Design review of a minibinder against Npt

The binder covers a mixed surface on Npt, the 4'-phosphopantetheinyl transferase of Nocardia iowensis. It includes a nonpolar patch of proline, valine and aromatic side chains, scattered acidic groups, and a region rich in arginine and lysine.

Target sequence: MIETILPAGVESAELLEYPEDLKAHPAEEHLIAKSVEKRRRDFIGARHCARLALAELGEPPVAIGKGERGAPIWPRGVVGSLTHCDGYRAAAVAHKMRFRSIGIDAEPHATLPEGVLDSVSLPPEREWLKTTDSALHLDRLLFCAKEATYKAWWPLTARWLGFEEAHITFEIEDGSADSGNGTFHSELLVPGQTNDGGTPLLSFDGRWLIADGFILTAIAYA

Starting binder, 69 residues: MEKKNLTEKEVENVVRLIFMVGLKSGKSEEEIKKDIIDYLEKTGNSHLLEKFSPDKFFENVDEYYSFLE

Folding the sequences together gives this model.
Amino acid sequence: MIETILPAGVESAELLEYPEDLKAHPAEEHLIAKSVEKRRRDFIGARHCARLALAELGEPPVAIGKGERGAPIWPRGVVGSLTHCDGYRAAAVAHKMRFRSIGIDAEPHATLPEGVLDSVSLPPEREWLKTTDSALHLDRLLFCAKEATYKAWWPLTARWLGFEEAHITFEIEDGSADSGNGTFHSELLVPGQTNDGGTPLLSFDGRWLIADGFILTAIAYA
Amino acid sequence: MEKKNLTEKEVENVVRLIFMVGLKSGKSEEEIKKDIIDYLEKTGNSHLLEKFSPDKFFENVDEYYSFLE
């Protein structure tokens, strides 16, 4: 699923089922020693996908550390992103020479709980949701795109990005009652100076997919 | 509010979402706690309050959640 919304040069892996015998890399165990079982499974499953994707990139199956706010620590010269939701985990990775950052997110295809939409949306985004005739849970798609935006933003800035600080617009290229795909554009409403010596962030372009009861969003920023 | 026969796991997933969104939105600990309690009450899941206590989430966020995964 996720490979269809990622450009050439990004390798990925995903698992819809959780293998019974998955273990953390030995050098990762200390990072989750005190974590609750759900966090342990999410950590282990996503990093297993990361090692599968690293293999496709020609990288060894290394331990993936944990930084501030839980940010994955990738091998030197690699950028990537992890995601997990109930019944789904994935990773996407690329060479830093090709992409400056990657952000991916996975969500269940279900409406947001009452009150959550107001916390994650801007007035023009809510207007778009109100005026767009679709059977898809576009409110959850909006949240999914905001999460992918934050995950692409953080590695380049090490700064907070509030939900109100990105304005997401969508194109629906194909859509039915339970599946669809398209693009999204994230306009960044705060200064985008980066720590990598590149041009400041002004916006991201991404793709989305709704399939098999999941929403996926992906940004690969060059 | 529509009545829903959610599994305990589905309820936990919603509670974790309310918690994470509340933190990222700058809500106070008390506001997030109220939102979680209100959700559990509205959905007929008040019996799960001790299991999904907001106080546990605030004691050690990193043991429960990652913002960048």

All structures and binding outcomes here are computational estimates, and none has been measured.

At the start, the binder's first helix lays Leu17, Met20 and Val21 across target Pro113, Val116, Val120 and Phe143. The binder's C-terminal tail pairs its backbone with target Arg69 and ends beside target Arg39 and Arg47. Each step edits the baseline, meaning the best design so far, and is compared with it.

Step 1. Lys24Arg/Ser66Asp is predicted to be beneficial and becomes the baseline. In the first helix, Arg24 keeps the salt bridge to target Glu147 and trades contact with target Trp160 for a hydrogen bond to the backbone of neighboring Leu161. In the tail, Asp66 replaces serine's hydrogen bond to target Gly70 with salt bridges to target Arg39 and Lys66, a plausible match for this basic region. Binder Glu63 and Tyr64 lose their contacts with target Val36. Because the edits arrive together, neither can take the credit alone.

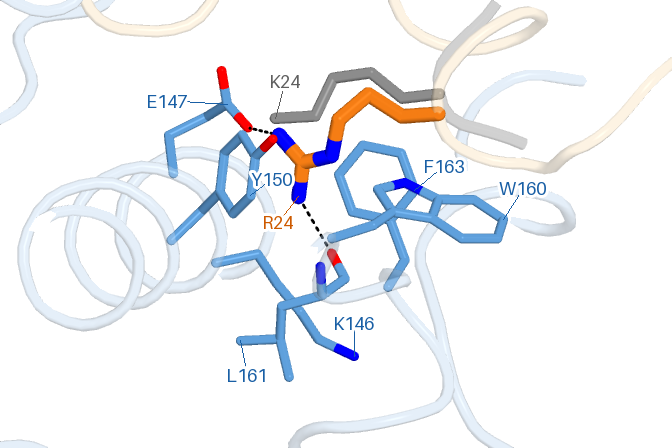
Lys24Arg, with the old side chain in gray, the new one in orange, and target residues including Glu147, Tyr150, Trp160 and Leu161 in blue. Each close-up shows one of several predicted models, with close polar atoms joined by dashes; the description keeps to bonds found in a majority of the models.

Step 2. Met20Tyr is predicted to be slightly beneficial and is carried forward. Methionine at this first-helix position rests against target Phe143. Tyrosine preserves that contact and also reaches target Glu147, forming a hydrogen bond. A ring tipped with a hydroxyl seems well suited to a spot where an aromatic side chain adjoins a carboxylate.

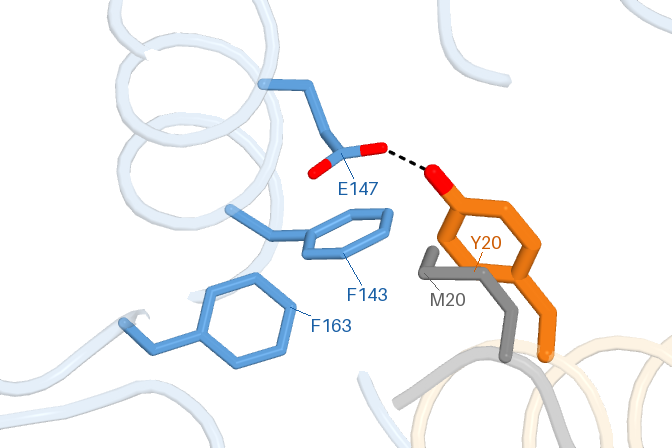
Met20Tyr beside target Phe143, Glu147 and Phe163.

Step 3. For Asp66Asn the prediction is neutral, so the baseline keeps Asp66. Asparagine gives up the salt bridges to target Arg39 and Lys66 and a hydrogen bond to target Gly70, though it lies against Arg39 and Gly70. Meanwhile, binder Glu69 gains contacts with target Leu82 and His84. Either the charge at position 66 is dispensable or adjustments in the tail make up for it.

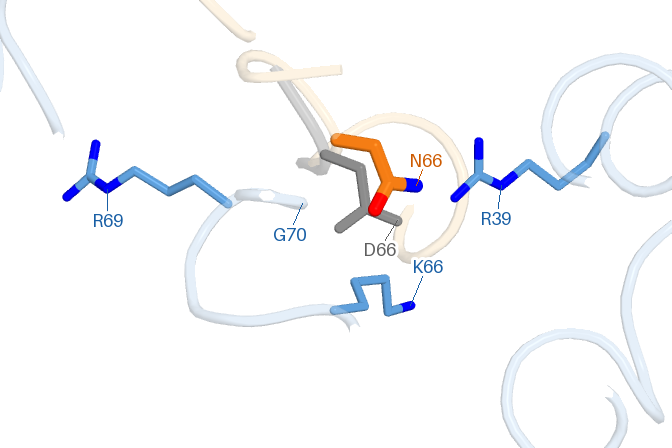
Asp66Asn among target Arg39, Lys66, Arg69 and Gly70.

Step 4. Arg24Lys/Glu63Asp is predicted to be neutral, and the pair is not kept. Lys24 retains the salt bridge to target Glu147, loses the hydrogen bond to target Leu161 and regains contact with target Trp160. In the fourth helix, Asp63 meets target Ser35 and Arg39 just as glutamate does. Both edits conserve charge and most contacts, which may explain the result, although small opposing effects could also cancel.

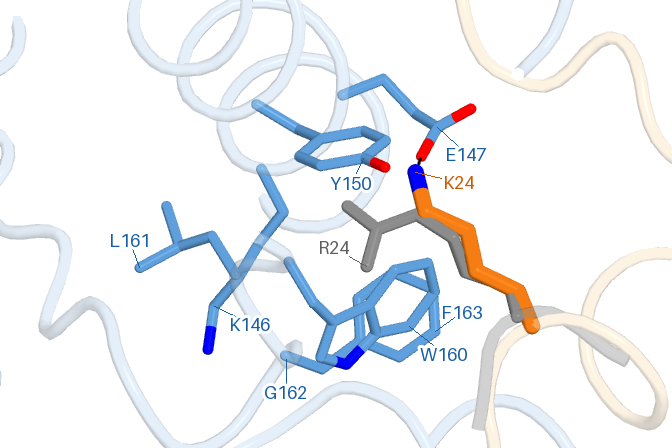
Arg24Lys with target Glu147, Tyr150, Trp160, Leu161 and Phe163.

Step 5. Glu63Asp/Tyr65Met, both in the fourth helix, is predicted to be beneficial and gives a new baseline. Asp63 keeps its contacts with target Ser35 and Arg39 and here adds a hydrogen bond to the backbone of target Val36. Met65, like the tyrosine before it, only grazes target Arg69. Elsewhere, binder Lys42 regains a salt bridge to target Glu114. The shorter acid may fit this target loop better, but it also belongs to the neutral pair in step 4, so the gain cannot be assigned to one edit.

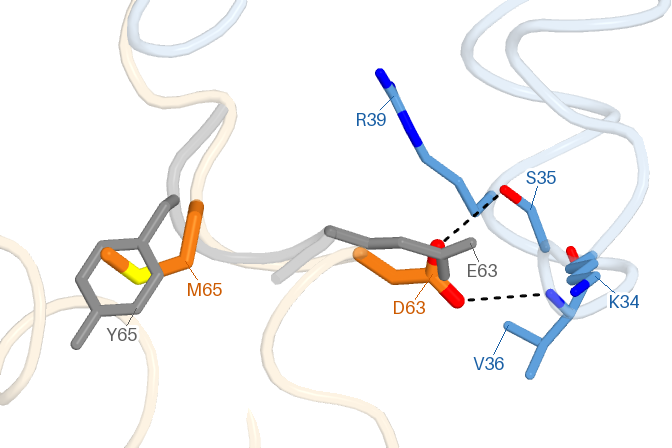
Glu63Asp/Tyr65Met, shown with target Lys34, Ser35, Val36 and Arg39.

Step 6. The predicted effect of Arg16Asp is neutral, and Arg16 stays. Arginine in the first helix lies against target Lys38, so an acid might be expected to offer a better charge match. The short aspartate, however, hardly reaches the lysine and forms no salt bridge. Any relief from repulsion may be offset by lost contact, including hydrogen bonds from binder Lys27 to target Ser119 and from binder Glu69 to target His84.

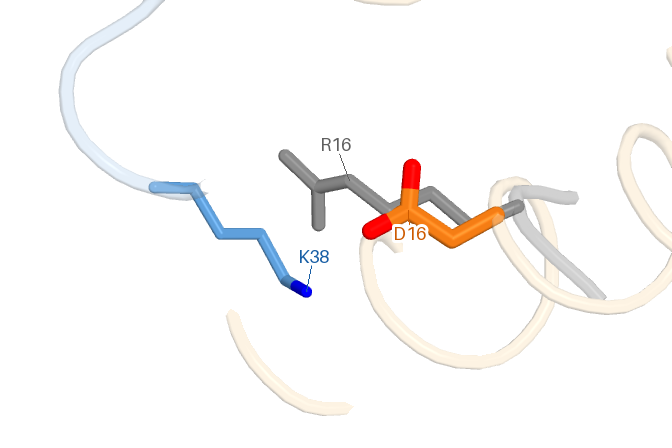
Arg16Asp next to target Lys38.

Step 7. Lys9Arg is predicted to be neutral and is set aside. In this baseline Lys9, early in the first helix, has no consistent target partner, whereas arginine forms a salt bridge with target Asp86. The hydrogen bond from binder Lys27 to target Ser119 disappears. The new ion pair may add little because charged groups must give up favorable interactions with water to meet.

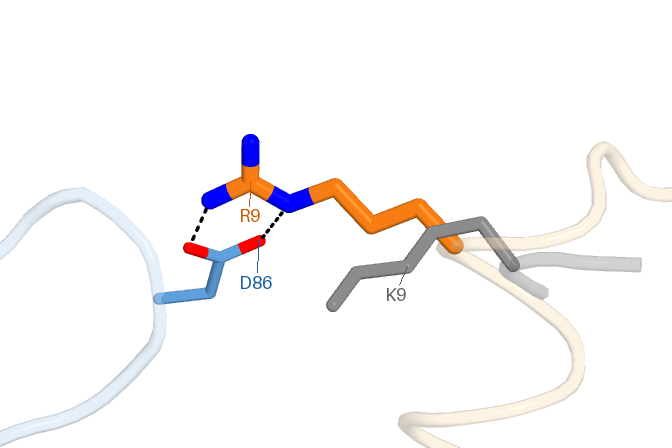
Lys9Arg and target Asp86.

Step 8. Arg24Phe comes out neutral in the prediction, leaving the baseline unchanged. Phenylalanine loses both the salt bridge to target Glu147 and the hydrogen bond to target Leu161, but remains against target Tyr150, Trp160 and Phe163. Lysine, arginine and phenylalanine all offer nonpolar surface to this aromatic cluster, which suggests that covering it matters more than carrying a positive charge.

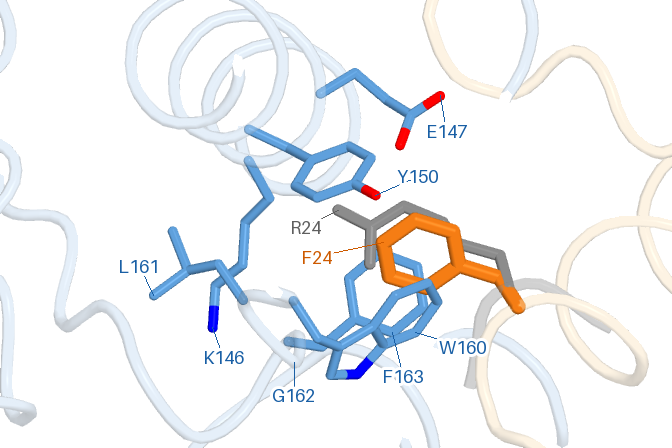
Arg24Phe among target Glu147, Tyr150, Trp160 and Phe163.

Step 9. Tyr39Trp/Asp66Asn is predicted to be slightly beneficial, and both edits enter the baseline. In the second helix, binder Tyr39 has no lasting target contact, while the larger tryptophan just brushes target Pro113. Asn66 exchanges aspartate's salt bridges for a hydrogen bond to target Arg39 and stays against target Gly70. Binder Lys9 also pairs with target Asp86. The neutral result for Asp66Asn in step 3 hints that tryptophan contributes, but that comparison uses an earlier baseline.

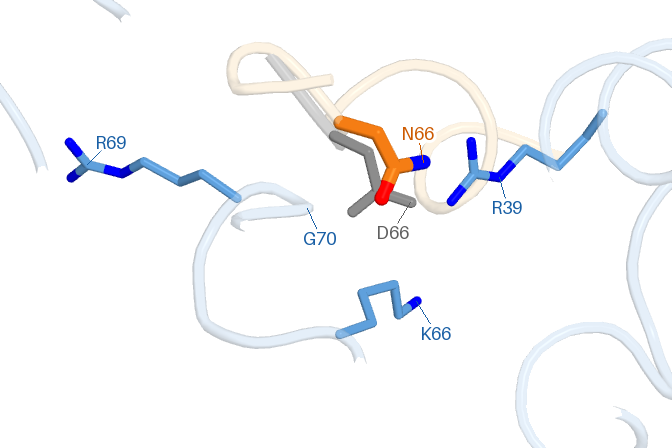
Asp66Asn with target Arg39, Lys66, Arg69 and Gly70.

Step 10. Val14Phe has a neutral predicted effect and is not adopted. Either side chain at this first-helix position touches target Pro113. With phenylalanine present, binder Ile18 and Trp39 also settle against that proline, yet the design fares no better. Extra bulk at position 14 appears to be tolerated without being useful.

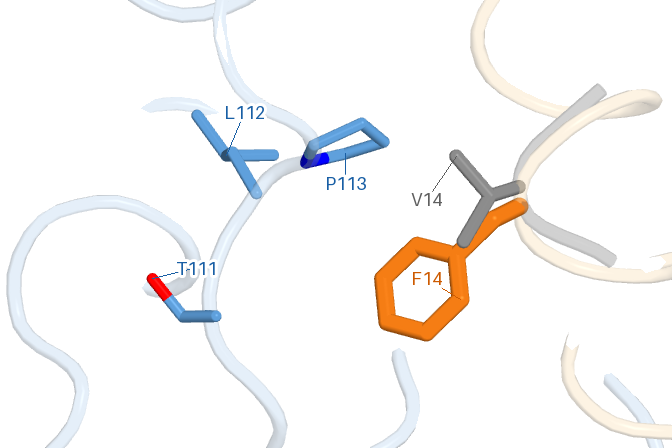
Val14Phe beside target Thr111, Leu112 and Pro113.

Step 11. Arg16Asp/Met65Glu is predicted to be neutral, and the baseline stands. This time Asp16 does form a salt bridge with target Lys38, replacing a close approach of two positive charges. Glu65, like methionine, makes only glancing contact with target Arg69 and Gly70, and binder Lys27 again loses its hydrogen bond to target Ser119. Taken with step 6, this suggests that matching the charge of target Lys38 offers little net gain.

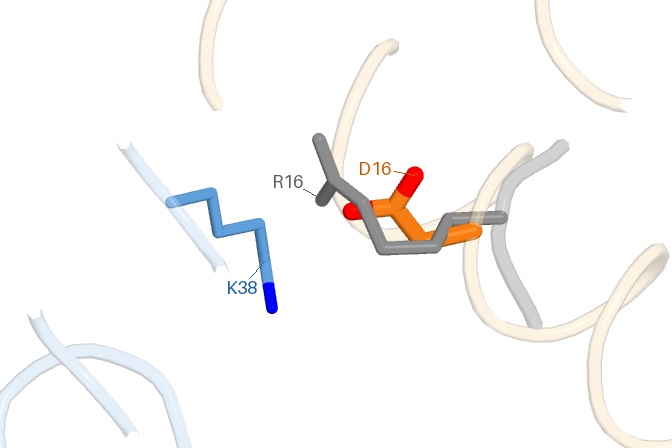
Arg16Asp and target Lys38.

Step 12. Val21Leu/Glu69Gln is predicted to be strongly deleterious and is discarded. In the first helix, Leu21 keeps contact with target Val116 but leaves target Val120 and Phe143 for Phe163. At the binder's C-terminus, Gln69 loses glutamate's salt bridges to target Arg39 and Arg47 and its contacts with target Leu82 and Lys151, and is left with a backbone hydrogen bond to target His84. The whole binder shifts, and its Lys9 and Asn13 disengage from target Asp86. Removing a charge from a basic site could release the tail, and a longer side chain could displace the helix. Either or both may be responsible.

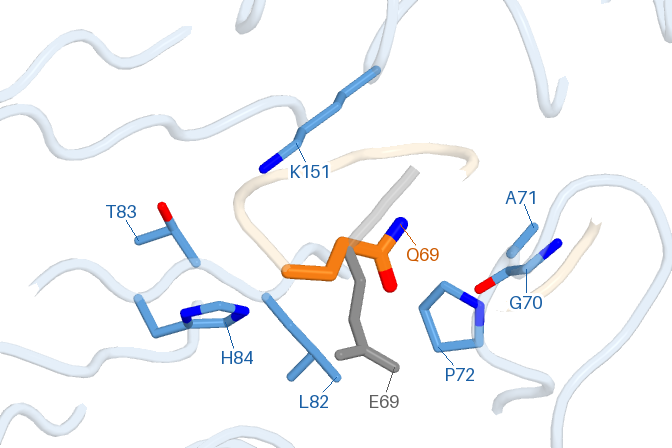
Glu69Gln with target residues including Leu82, Thr83, His84 and Lys151.

Step 13. For Trp39Tyr/Asn66Ser the prediction is deleterious, so binder Trp39 and Asn66 remain. Tyrosine forfeits the light touch on target Pro113. Serine still hydrogen bonds to target Arg39 but no longer fits closely against it or target Gly70, and binder Lys9 and Asn13 lose their links to target Asp86. Since Tyr39 and Asn66 coexist without penalty in step 3, serine's small size is a plausible contributor, though the edits are not separated here.

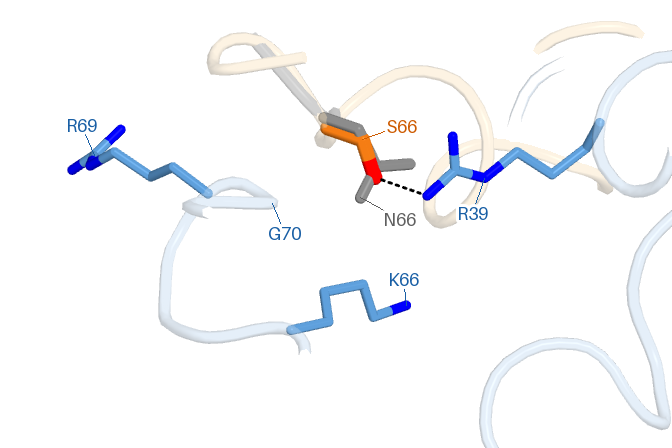
Asn66Ser among target Arg39, Lys66, Arg69 and Gly70.

Step 14. Val14Ala is predicted to be slightly beneficial and joins the baseline. Alanine maintains valine's contact with target Pro113, while binder Ile18 and Trp39 close in on the same proline. Those additions also appear with the neutral Val14Phe, so the contacts alone do not explain the gain. A small side chain may simply let its neighbors fit more comfortably.

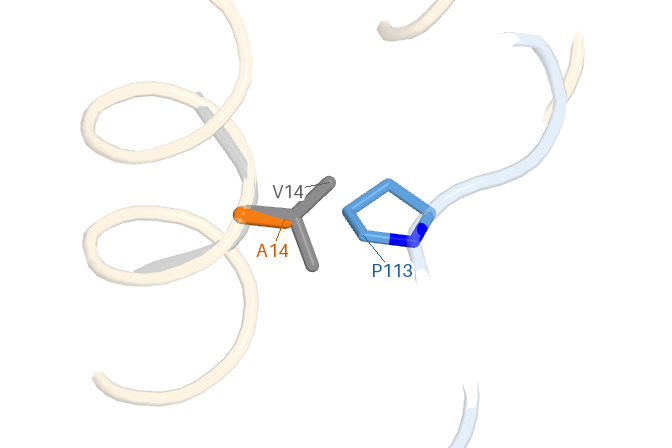
Val14Ala next to target Pro113.

The best design overall is the baseline after step 14, which is predicted to be a large improvement on the start. It carries Val14Ala/Met20Tyr/Lys24Arg/Tyr39Trp/Glu63Asp/Tyr65Met/Ser66Asn, and its interface is modelled with confidence.

Final binder: MEKKNLTEKEVENAVRLIFYVGLRSGKSEEEIKKDIIDWLEKTGNSHLLEKFSPDKFFENVDDYMNFLE

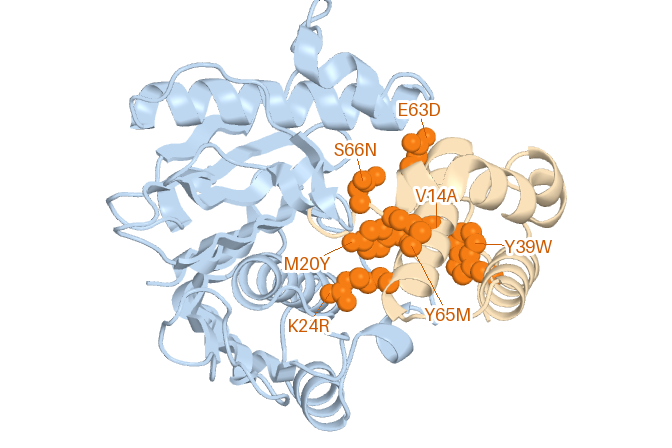
The final complex, with the target in pale blue, the binder in pale orange and side chains that differ from the start as orange spheres.

Against this surface, the predictions favor a helix over the nonpolar patch and a tail anchored in the basic region. On the helix, binder Leu17 and Val21 supply aliphatic contact around target Phe143, and tyrosine at position 20 serves both that ring and target Glu147. Position 24 suits a long or aromatic side chain against target Tyr150 and Phe163, with charge optional. Around target Pro113, the predictions slightly favor a small residue at binder position 14, alongside Ile18 and Trp39.

Toward the C-terminus, the favored arrangement has an acid at binder position 63 near target Ser35, and asparagine or aspartate at position 66 near target Arg39. Binder Phe67 and Leu68, which no step varies, pair with the backbone of target Arg69 and cover nearby aromatic side chains, while binder Glu69 bridges target Arg39 and Arg47.

The predictions argue most strongly against enlarging binder Val21 while neutralizing Glu69, and also against returning binder positions 39 and 66 to tyrosine and serine together. They show no net reward for added bulk at position 14 or for edits that create salt bridges at positions 9 and 16.